# Antibody mutations at the interface with a DUF551 protein

The target was the DUF551 domain-containing protein from Nonlabens sp. YIK11.

Target sequence: MKWIKIDKDDLPKCEVLAANFQPKSRGYKEKMIGYLEKDNDLIICDNELEMLNHCTHYIDINKFDIKDA

Starting antibody Fv, with heavy (H:) and light (L:) chains each numbered sequentially: VH: EVQLVESGGGLIQPGGSLRLSCAASGFTFSRSTMSWVRQAPGKGLEWVSVISRSGRTAYADSVKGRFTISRDNSKNTLYLQMSSLRAEDTAVYYCARRQSVALRYWGQGTMVTVSS VL: DIQMTQSPFTLSASVGDRVTITCRASQSDIYYLNWYQQKPGKAPKLLIYAIDYLQSGVPSRFSGSESGTDFTLTISSLQPEDFATYYCQQSYSLPFTFGQGTKVEIK

Predicted structure:
């Protein structure tokens, strides 16, 4: 799996695994599955109820065979 | 241009039931996460419930099992069904629209009074 | 649940004063804190979101900052229209809890 750097002008429209890899930010190294949204300079991962701010990278989880435990 | 108008408040006896409505306009309601927040007289704000665009819900522990949040996207309307009402549920109830990480738009509220 | 402890409960100030309101989180890892202003008989109004982002139309005298579990709303020079009650809210983890409020009053 390889992290893709977010392009603020070309957000994926599918559900992704998003991450904040901005050093010294709150939520550094936190990850969330959801949809990416732009709010000014913030990139937010929205899983419909909760959110992860300052997302910098994502993985397109639809490219992998992910099985339930 | 975003408008949220709550209705359905009133005086009710303990143990009673009441349904609040929030009429929404000026945005795409069906794609929005919506919340209820309440404020008892002279007190602070208390988050009550949230419903996502796909219908996922969460509740404050103080109302769980007694209150049900729902939405009707064909009517652009948010609901809060309240049952087993208690005196401590007495409050102004606000409808709010989440945008980004915050409750960016609020209605003017509807008053619910539960008298013992 | 994340508890938000706001201080002071009441603050007396004069026009032109620098005003500081603090919100302390019960956890050190919250990422998002919002500030709302509420005037009597009115709905709350968003001032600052995500710790330090200023909502559109809010004067630049309002700012937010953080240190550890402490989050601060600052009004650099208090104006007559700023006499109100202020609430913090964490919006990271359900339930999205509010602080108890800080009423800013005329000295």
């Amino acid at each position: 799996m390889k992290w893709i750097k977010i392009d603020k002008d070309d957000l994926p429209k599918c559900e992704v695994l998003a991450a904040n890899f901005q050093p010294k930010s709150r939520g550094y190294k936190e990850k969330m599955i959801g949809y990416l949204e732009k709010d000014n300079d913030l990139i937010i991962c929205d899983n419909e109820l909760e959110m992860l701010n300052h997302c910098t990278h994502y993985i397109d989880i639809n490219k992998f065979d992910i099985k339930d435990a | 241009e975003v408008q949220l108008v709550e209705s359905g408040g009133g005086l009710i006896q303990p143990g009673g039931s009441l349904r609040l409505s929030c009429a929404a306009s000026g945005f795409t309601f069906s794609r929005s996460t919506m919340s209820w927040v309440r404020q008892a007289p002279g007190k602070g704000l208390e988050w009550v419930s949230v419903i996502s665009r796909s219908g996922r819900t969460a509740y404050a522990d103080s109302v769980k099992g007694r209150f049900t949040i729902s939405r009707d996207n064909s009517k652009n309307t948010l609901y809060l069904q309240m049952s087993s009402l208690r005196a401590e549920d007495t409050a102004v109830y606000y409808c709010a629209r989440r945008q980004s990480v915050a409750l960016r738009y609020w209605g003017q509220g509807t008053m619910v009074t539960v008298s013992s | 649940d994340i508890q938000m402890t706001q201080s002071p409960f009441t603050l007396s100030a004069s026009v032109g004063d620098r005003v500081t309101i603090t919100c302390r989180a019960s956890q050190s890892d919250i990422y998002y804190l919002n500030w709302y202003q509420q005037k009597p008989g009115k709905a709350p109004k968003l001032l600052i979101y995500a710790i330090d982002y200023l909502q559109s139309g809010v004067p630049s005298r309002f700012s937010g900052s953080e240190s550890g579990t402490d989050f601060t709303l600052t009004i650099s020079s208090l104006q007559p229209e700023d006499f109100a009650t202020y609430y913090c809210q964490q919006s990271y983890s359900l339930p999205f809890t509010f602080g108890q409020g800080t009423k800013v009053e005329i000295k």

Every structure and every effect on binding described here came from computation, not from experiment.

## Contacts around the target's Glu30, Asp39 and Glu48

The first mutant, H:Ser54Tyr/L:Tyr31Asp, was predicted to weaken binding greatly compared with the starting design, which remained the template (the best design so far). H:Ser54 had hydrogen-bonded to the target's Glu48, while L:Tyr31 had packed against Arg26, Gly27 and Glu30 and hydrogen-bonded to Glu30 (target residues carry no prefix). The mutant could not be placed reliably, so its new contacts were unknown.

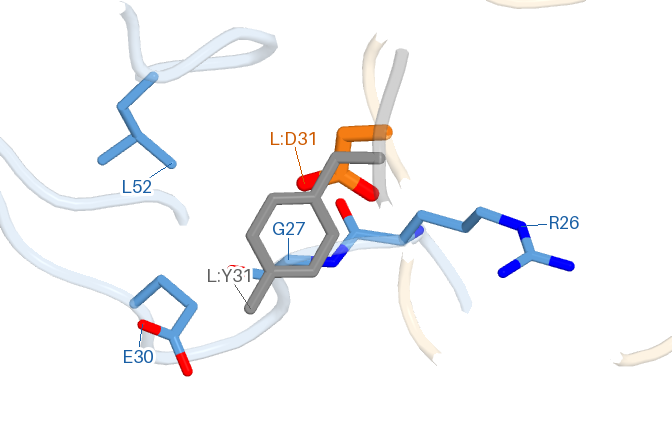
L:Tyr31Asp laid onto the template's pose, with the old side chain gray, the new one orange and target Arg26, Gly27, Glu30 and Leu52 blue. Only one of the repeated predictions is pictured each time, with dashes for its possible hydrogen bonds; the discussion ignores those that don't recur across predictions.

L:Tyr49His/L:Tyr92Arg was predicted to destabilize the complex. The framework residue L:Tyr49 had rested on Asp39 and hydrogen-bonded to Asn40, whereas L:Tyr92 had only grazed the target. A shorter histidine may have failed to reach those partners, but no dependable structure was available to check.

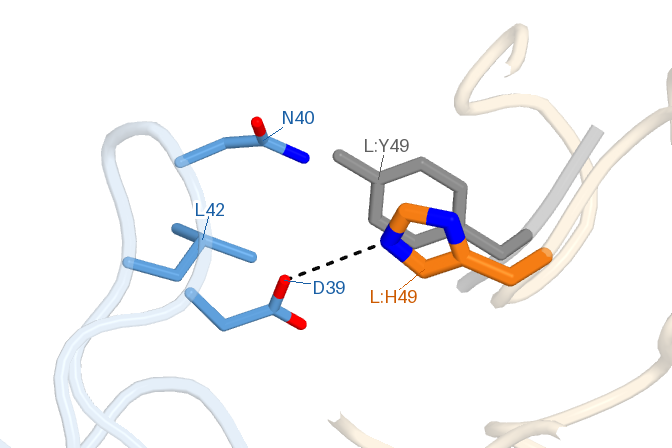
L:Tyr49His beside target Asp39, Asn40 and Leu42.

Predicted binding weakened sharply with H:Arg56Tyr/H:Arg104Tyr. H:Arg56 had hydrogen-bonded to the Asn47 backbone and lain against Leu49, and H:Arg104 had formed a salt bridge with Asp39. The new geometry was uncertain, but removing positive charges plausibly cost attraction to this acidic surface.

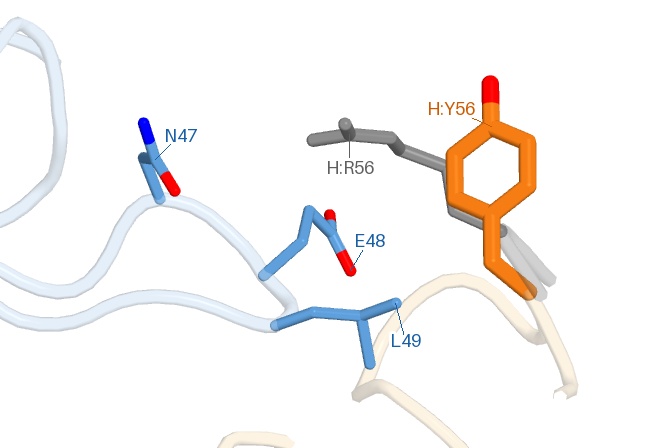
H:Arg56Tyr near target Asn47, Glu48 and Leu49.

H:Ser54Tyr/H:Val101Ser/L:Tyr92His was predicted to destabilize the complex severely, and it gave no trustworthy arrangement. Besides replacing the serine that bonded to Glu48, it put a polar group where H:Val101 had covered the hydrophobic Ile44 and Met51. Both mutants containing H:Ser54Tyr had now fared badly, which cast suspicion on that bulky ring without isolating it.

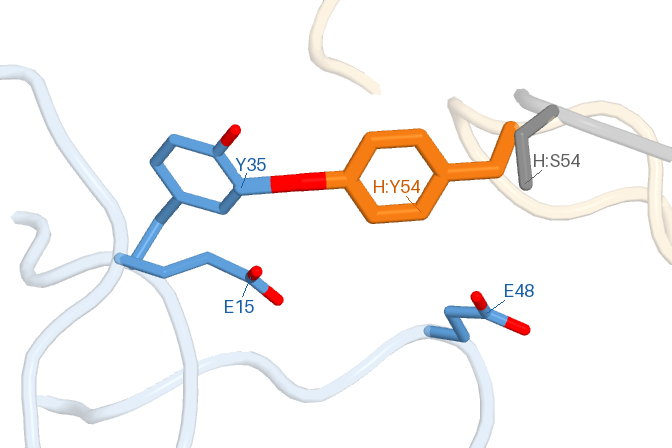
H:Ser54Tyr with target Glu15, Tyr35 and Glu48.

For H:Thr33Val/H:Arg56Ser, the prediction was much weaker binding. H:Thr33 had hydrogen-bonded to the Glu48 backbone, and valine has a similar shape but no hydroxyl. Serine, in turn, lacks the reach that took H:Arg56 to Asn47 and Leu49. Either loss could have mattered, and the mutant's binding mode was unresolved.

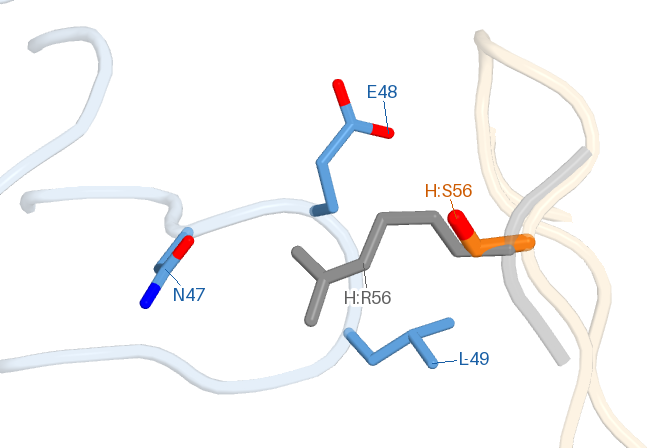
H:Arg56Ser facing target Asn47, Glu48 and Leu49.

## CDR-H3, CDR-L2 and the acidic surface

H:Ser100Gly/L:Asp52Asn/L:Tyr53Arg was predicted to strengthen binding and became the template. L:Arg53 kept the tyrosine's packing on Leu42 and added a salt bridge to Asp41, showing how arginine can supply both a nonpolar stem and a charged tip. H:Gly100 gave up the serine's hydrogen bond and packing with Asp39, and H:Arg53 stopped packing on Glu48. Neither L:Asp52 nor L:Asn52 made steady contact, although that mutation removed a negative charge. Better charge complementarity was a likely explanation, but no single mutation could be credited.

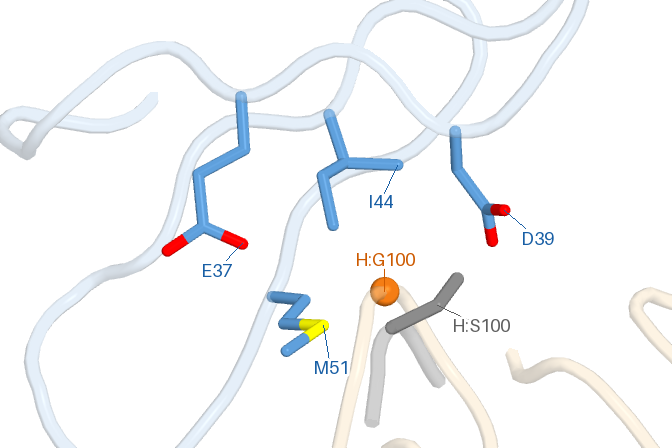
H:Ser100Gly among target Glu37, Asp39, Ile44 and Met51.

On this template, H:Arg98Val/L:Arg53Lys/L:Ser93Tyr was predicted to weaken binding drastically. H:Arg98 had formed a salt bridge with Asp46, hydrogen-bonded to the backbones of Glu48 and Leu49, and packed on Met51. L:Ser93 had merely brushed Glu50. Lysine retained the charge of L:Arg53, but valine could replace none of the polar contacts of H:Arg98, making it the likeliest cause despite the lack of a reliable model.

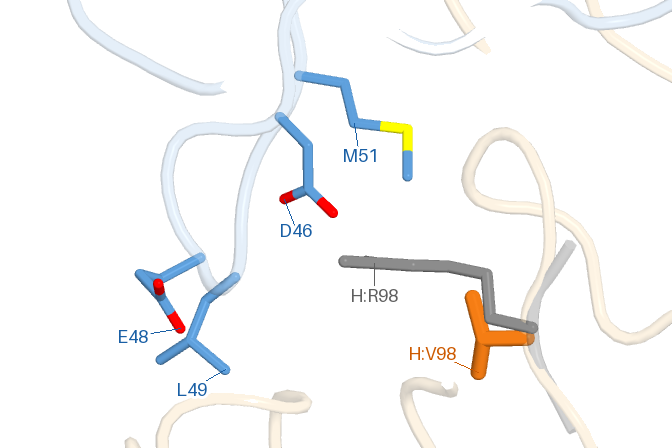
H:Arg98Val laid onto the template's pose, with target Asp46, Glu48, Leu49 and Met51.

## The heavy chain around the Glu48 loop

H:Ser54Gly/L:Ile30Val/L:Tyr92Asp strongly destabilized the predicted complex and left its geometry in doubt. H:Ser54 had held Glu48 through both backbone and side chain, while the other two residues scarcely met the target. Losing the hydroxyl was one plausible cost, and placing an aspartate near Glu50 was another.

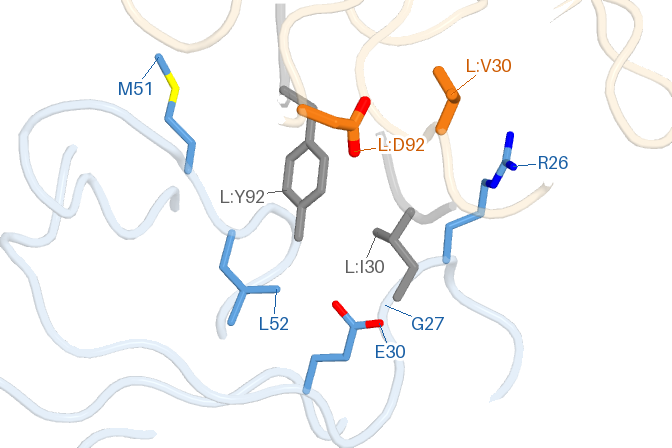
L:Ile30Val and L:Tyr92Asp with target Arg26, Gly27, Glu30, Met51 and Leu52.

The single mutation H:Ser52Gly was predicted to stabilize the complex and was carried forward. The serine had hydrogen-bonded to Glu48 and packed against Glu48 and Leu49, whereas glycine hardly touched them. Its neighbours gained, however: H:Thr33 recovered its bond to the Glu48 backbone, and H:Arg53 packed on Glu48 and bonded to it through its own backbone. Removing the side chain probably let the target loop settle more favorably.

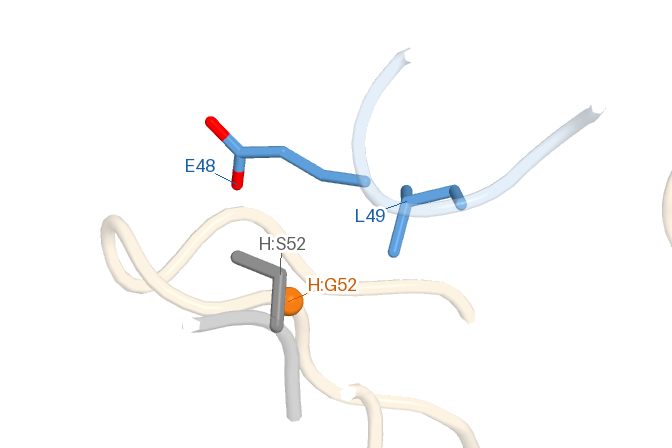
H:Ser52Gly next to target Glu48 and Leu49.

H:Thr33Glu was predicted to weaken binding. The threonine's hydrogen bond gave way to a carboxylate close to Asp46. H:Arg53 lost its Glu48 packing, and H:Arg56 and H:Arg98 lost their bonds to the backbones of Asn47 and Leu49, respectively. Although L:Tyr49 gained packing on Asp39, charge repulsion and added bulk seemed to have disturbed the loop's contacts.

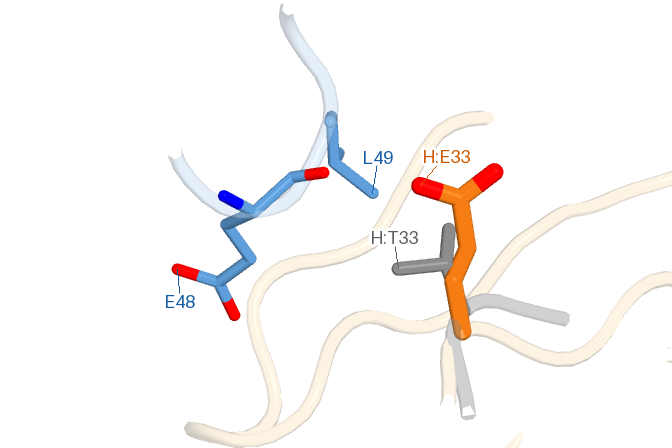
H:Thr33Glu alongside target Glu48 and Leu49.

## The light chain, from Asn40 to Arg26

With H:Arg98Gln/L:Tyr49Arg, binding was predicted to weaken substantially. Glutamine can hydrogen-bond but lacks the charge that paired H:Arg98 with Asp46, and the other mutation removed a tyrosine that had bonded to Asn40 and packed on Asn40 and Leu42. No credible structure emerged to show which loss mattered more.

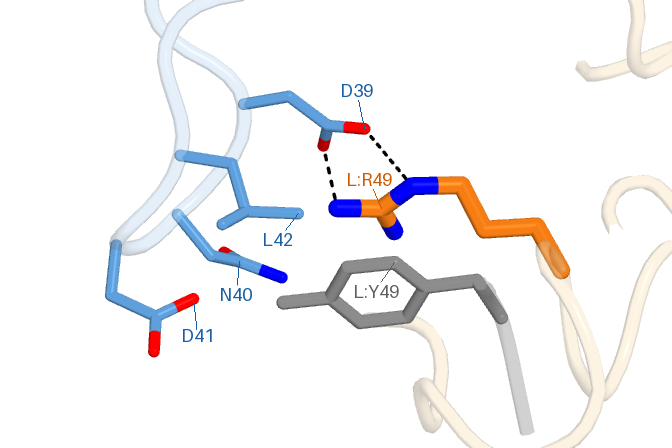
L:Tyr49Arg near target Asp39, Asn40, Asp41 and Leu42.

H:Gly55Asn/L:Ile30Met/L:Arg53Lys was predicted to destabilize the complex. Little changed locally: H:Asn55 remained peripheral to Glu48, L:Met30 kept the backbone hydrogen bond to Arg26, and L:Lys53 kept the Asp41 salt bridge and Leu42 packing, though it no longer packed on Asp41. Elsewhere, L:Phe71 lost its packing on Arg26 and L:Tyr32 gained a bond to the Leu52 backbone. These shifts did not clearly explain the result.

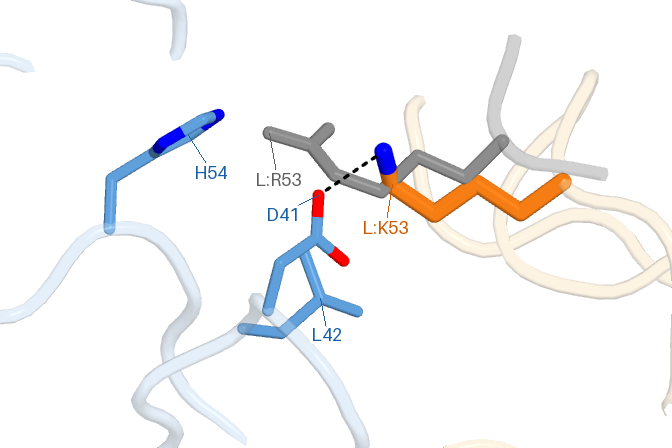
L:Arg53Lys with target Asp41, Leu42 and His54.

L:Tyr31His/L:Tyr32Phe strengthened predicted binding and became the template. L:Phe32 gave up the tyrosine's hydrogen bond to the Asn53 backbone, but its packing extended from Leu52 and Asn53 to include Ile44 and Met51. L:His31 stayed against Arg26 and Gly27, exchanging Glu30 packing for a bond to the Gly27 backbone. H:Val101 also reached Leu42. The broader hydrophobic contact may have outweighed the costs: L:Asp29 approached the like-charged Glu30, H:Arg98 lost its bond to the Glu48 backbone, and L:Arg53 lost its Asp41 packing.

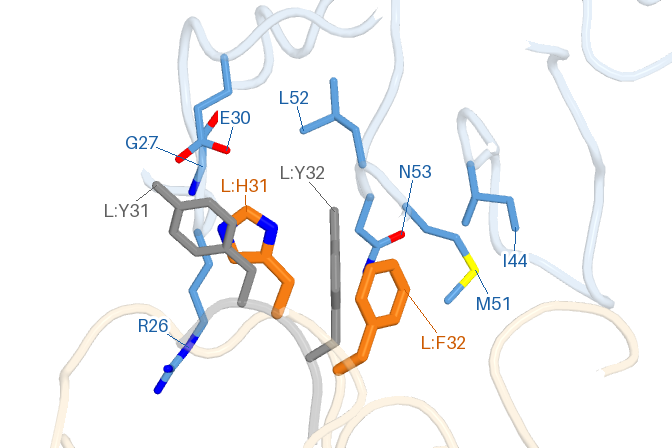
L:Tyr31His and L:Tyr32Phe with target Arg26, Gly27, Ile44, Met51, Leu52 and Asn53.

## Partners of Asn47 and Asp39

H:Arg56Lys/L:Ile30Ser left predicted binding essentially unchanged, and the template was retained. Lysine reproduced the arginine's bond to the Asn47 backbone and its packing on Glu48 and Leu49, suggesting that either long, basic residue could serve. L:Ser30 lost the backbone bond to Arg26 and H:Arg53 lost its Glu37 salt bridge, while H:Arg98 regained its Glu48 bond.

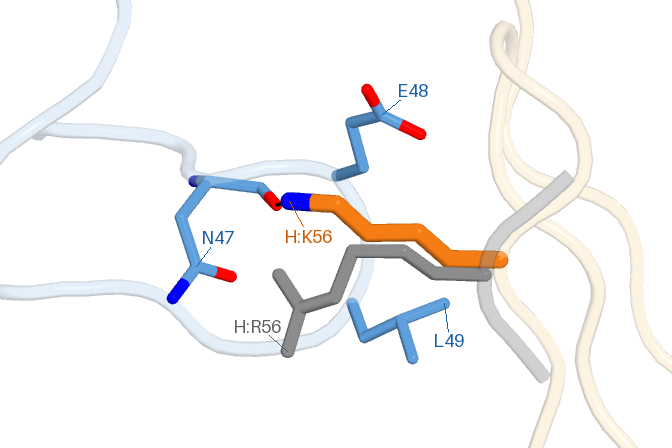
H:Arg56Lys beside target Asn47, Glu48 and Leu49.

Weaker binding was predicted for H:Arg56Asn/H:Gly100Ser/H:Val101Ile. H:Asn56 bonded to Glu48 instead of Asn47, and H:Ser100 restored its Asp39 contacts. H:Ile101 still covered Ile44 and Met51 but lacked the valine's Leu42 packing and backbone bond to Asp39. The H:Arg53 salt bridge to Glu37 also disappeared. The extra bulk in CDR-H3 may have fitted less well, though its effect could not be separated from the loss of the arginine.

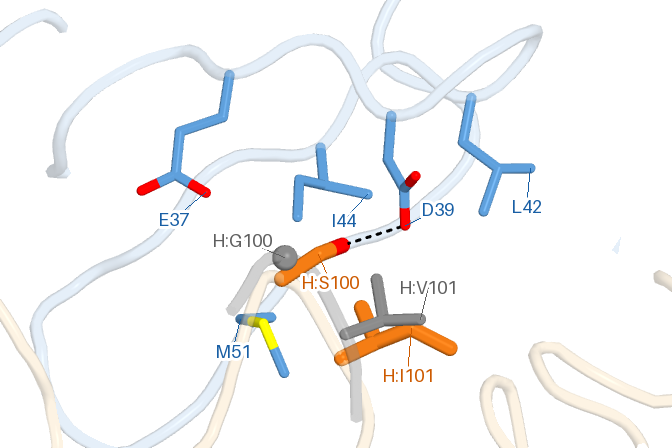
H:Gly100Ser and H:Val101Ile with target Glu37, Asp39, Leu42, Ile44 and Met51.

H:Arg104Ala/L:Tyr49Phe was predicted to destabilize the complex greatly. Alanine abolished the Asp39 salt bridge, while phenylalanine lost the Asn40 hydrogen bond and only skimmed the target. H:Val101 also lost its hold on Asp39 and Leu42, and H:Arg53 its bridge to Glu37. Together, the original arginine and tyrosine appeared to have anchored this side of the interface.

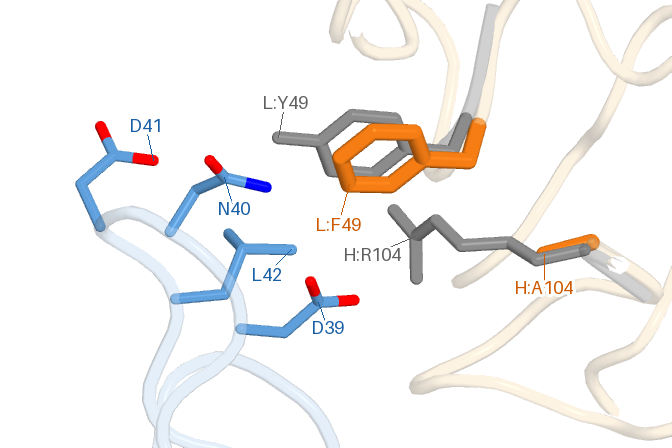
H:Arg104Ala and L:Tyr49Phe near target Asp39, Asn40, Asp41 and Leu42.

## CDR-L1 and CDR-L3 near Glu30

L:Ile30Gly/L:His31Asp made no appreciable difference to predicted stability and was not adopted. L:Gly30 lost the backbone bond to Arg26, while L:Asp31 traded the Gly27 contacts for a salt bridge to Arg26 and a hydrogen bond to His54. L:Asp29 no longer sat close to Glu30. Gains and losses apparently balanced. Aspartate was thus tolerated here, hinting that it was not the main problem in the first mutant, although the background differed.

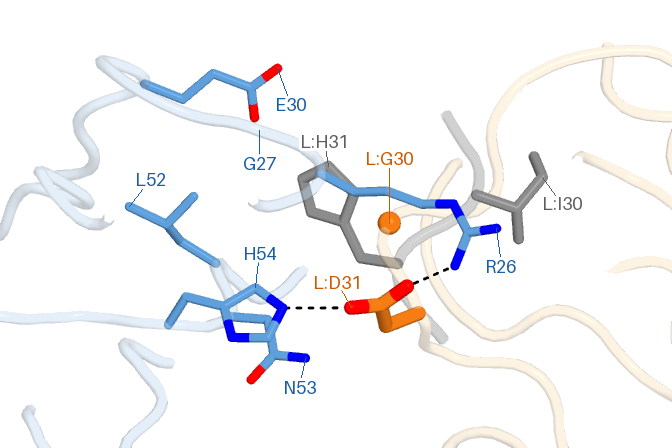
L:Ile30Gly and L:His31Asp with target Arg26, Gly27, Glu30, Asn53 and His54.

L:Tyr92Ile was predicted to weaken binding. Neither side chain made more than glancing contact, so the effect was probably indirect. L:Phe32 lost its packing on Ile44, and L:His31 switched its hydrogen bond from Gly27 to Glu30. The tyrosine may have supported CDR-L1, although contacts gained by H:Arg98 and L:Arg53 made the picture mixed.

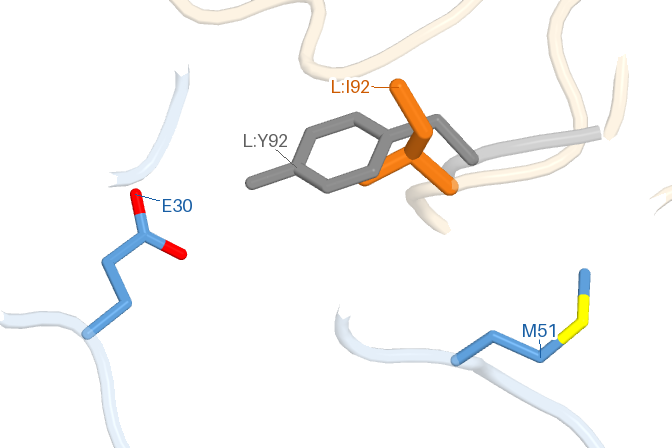
L:Tyr92Ile near target Glu30 and Met51.

## The interface as a whole

The best design combined H:Ser52Gly/H:Ser100Gly/L:Tyr31His/L:Tyr32Phe/L:Asp52Asn/L:Tyr53Arg. It was predicted to bind far more strongly than the starting antibody, with moderate confidence in the modelled interface.

Its sequence: VH: EVQLVESGGGLIQPGGSLRLSCAASGFTFSRSTMSWVRQAPGKGLEWVSVIGRSGRTAYADSVKGRFTISRDNSKNTLYLQMSSLRAEDTAVYYCARRQGVALRYWGQGTMVTVSS VL: DIQMTQSPFTLSASVGDRVTITCRASQSDIHFLNWYQQKPGKAPKLLIYAINRLQSGVPSRFSGSESGTDFTLTISSLQPEDFATYYCQQSYSLPFTFGQGTKVEIK

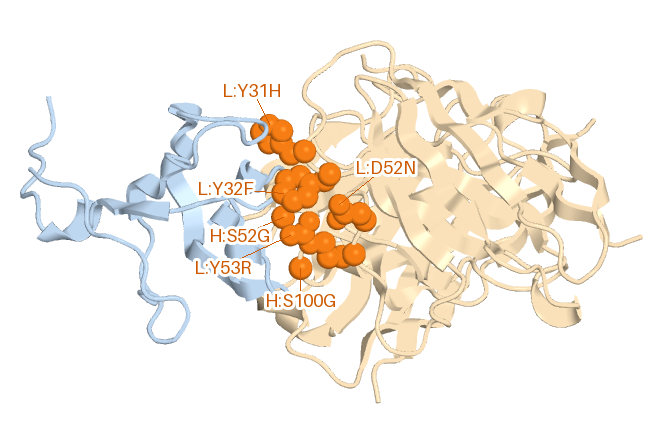
The final complex, with the target pale blue, the antibody pale orange and side chains that differ from the start as orange spheres.

The predictions favored basic side chains opposite the target's acids: H:Arg98 at Asp46, H:Arg104 at Asp39, H:Arg53 at Glu37 and L:Arg53 at Asp41. The basic Arg26 was met by L:Glu66. Nonpolar residues suited the patch around Ile44 and Met51, covered by H:Val101 and L:Phe32, and also Leu49, covered by H:Val50, L:Leu94 and L:Phe96. Around Glu48, the favored arrangement was room at H:Gly52, small hydroxyl-bearing residues at H:Thr33 and H:Ser54, and a long basic side chain such as H:Arg56. L:Tyr49 supplied the hydrogen bond to Asn40.

The predictions disfavored an acid near Asp46 and isoleucine in place of L:Tyr92. Mutants that replaced H:Ser54, H:Arg98, H:Val101, H:Arg104 or L:Tyr49 also consistently fared worse, though each carried other mutations, so the case for keeping any one of these residues was less direct.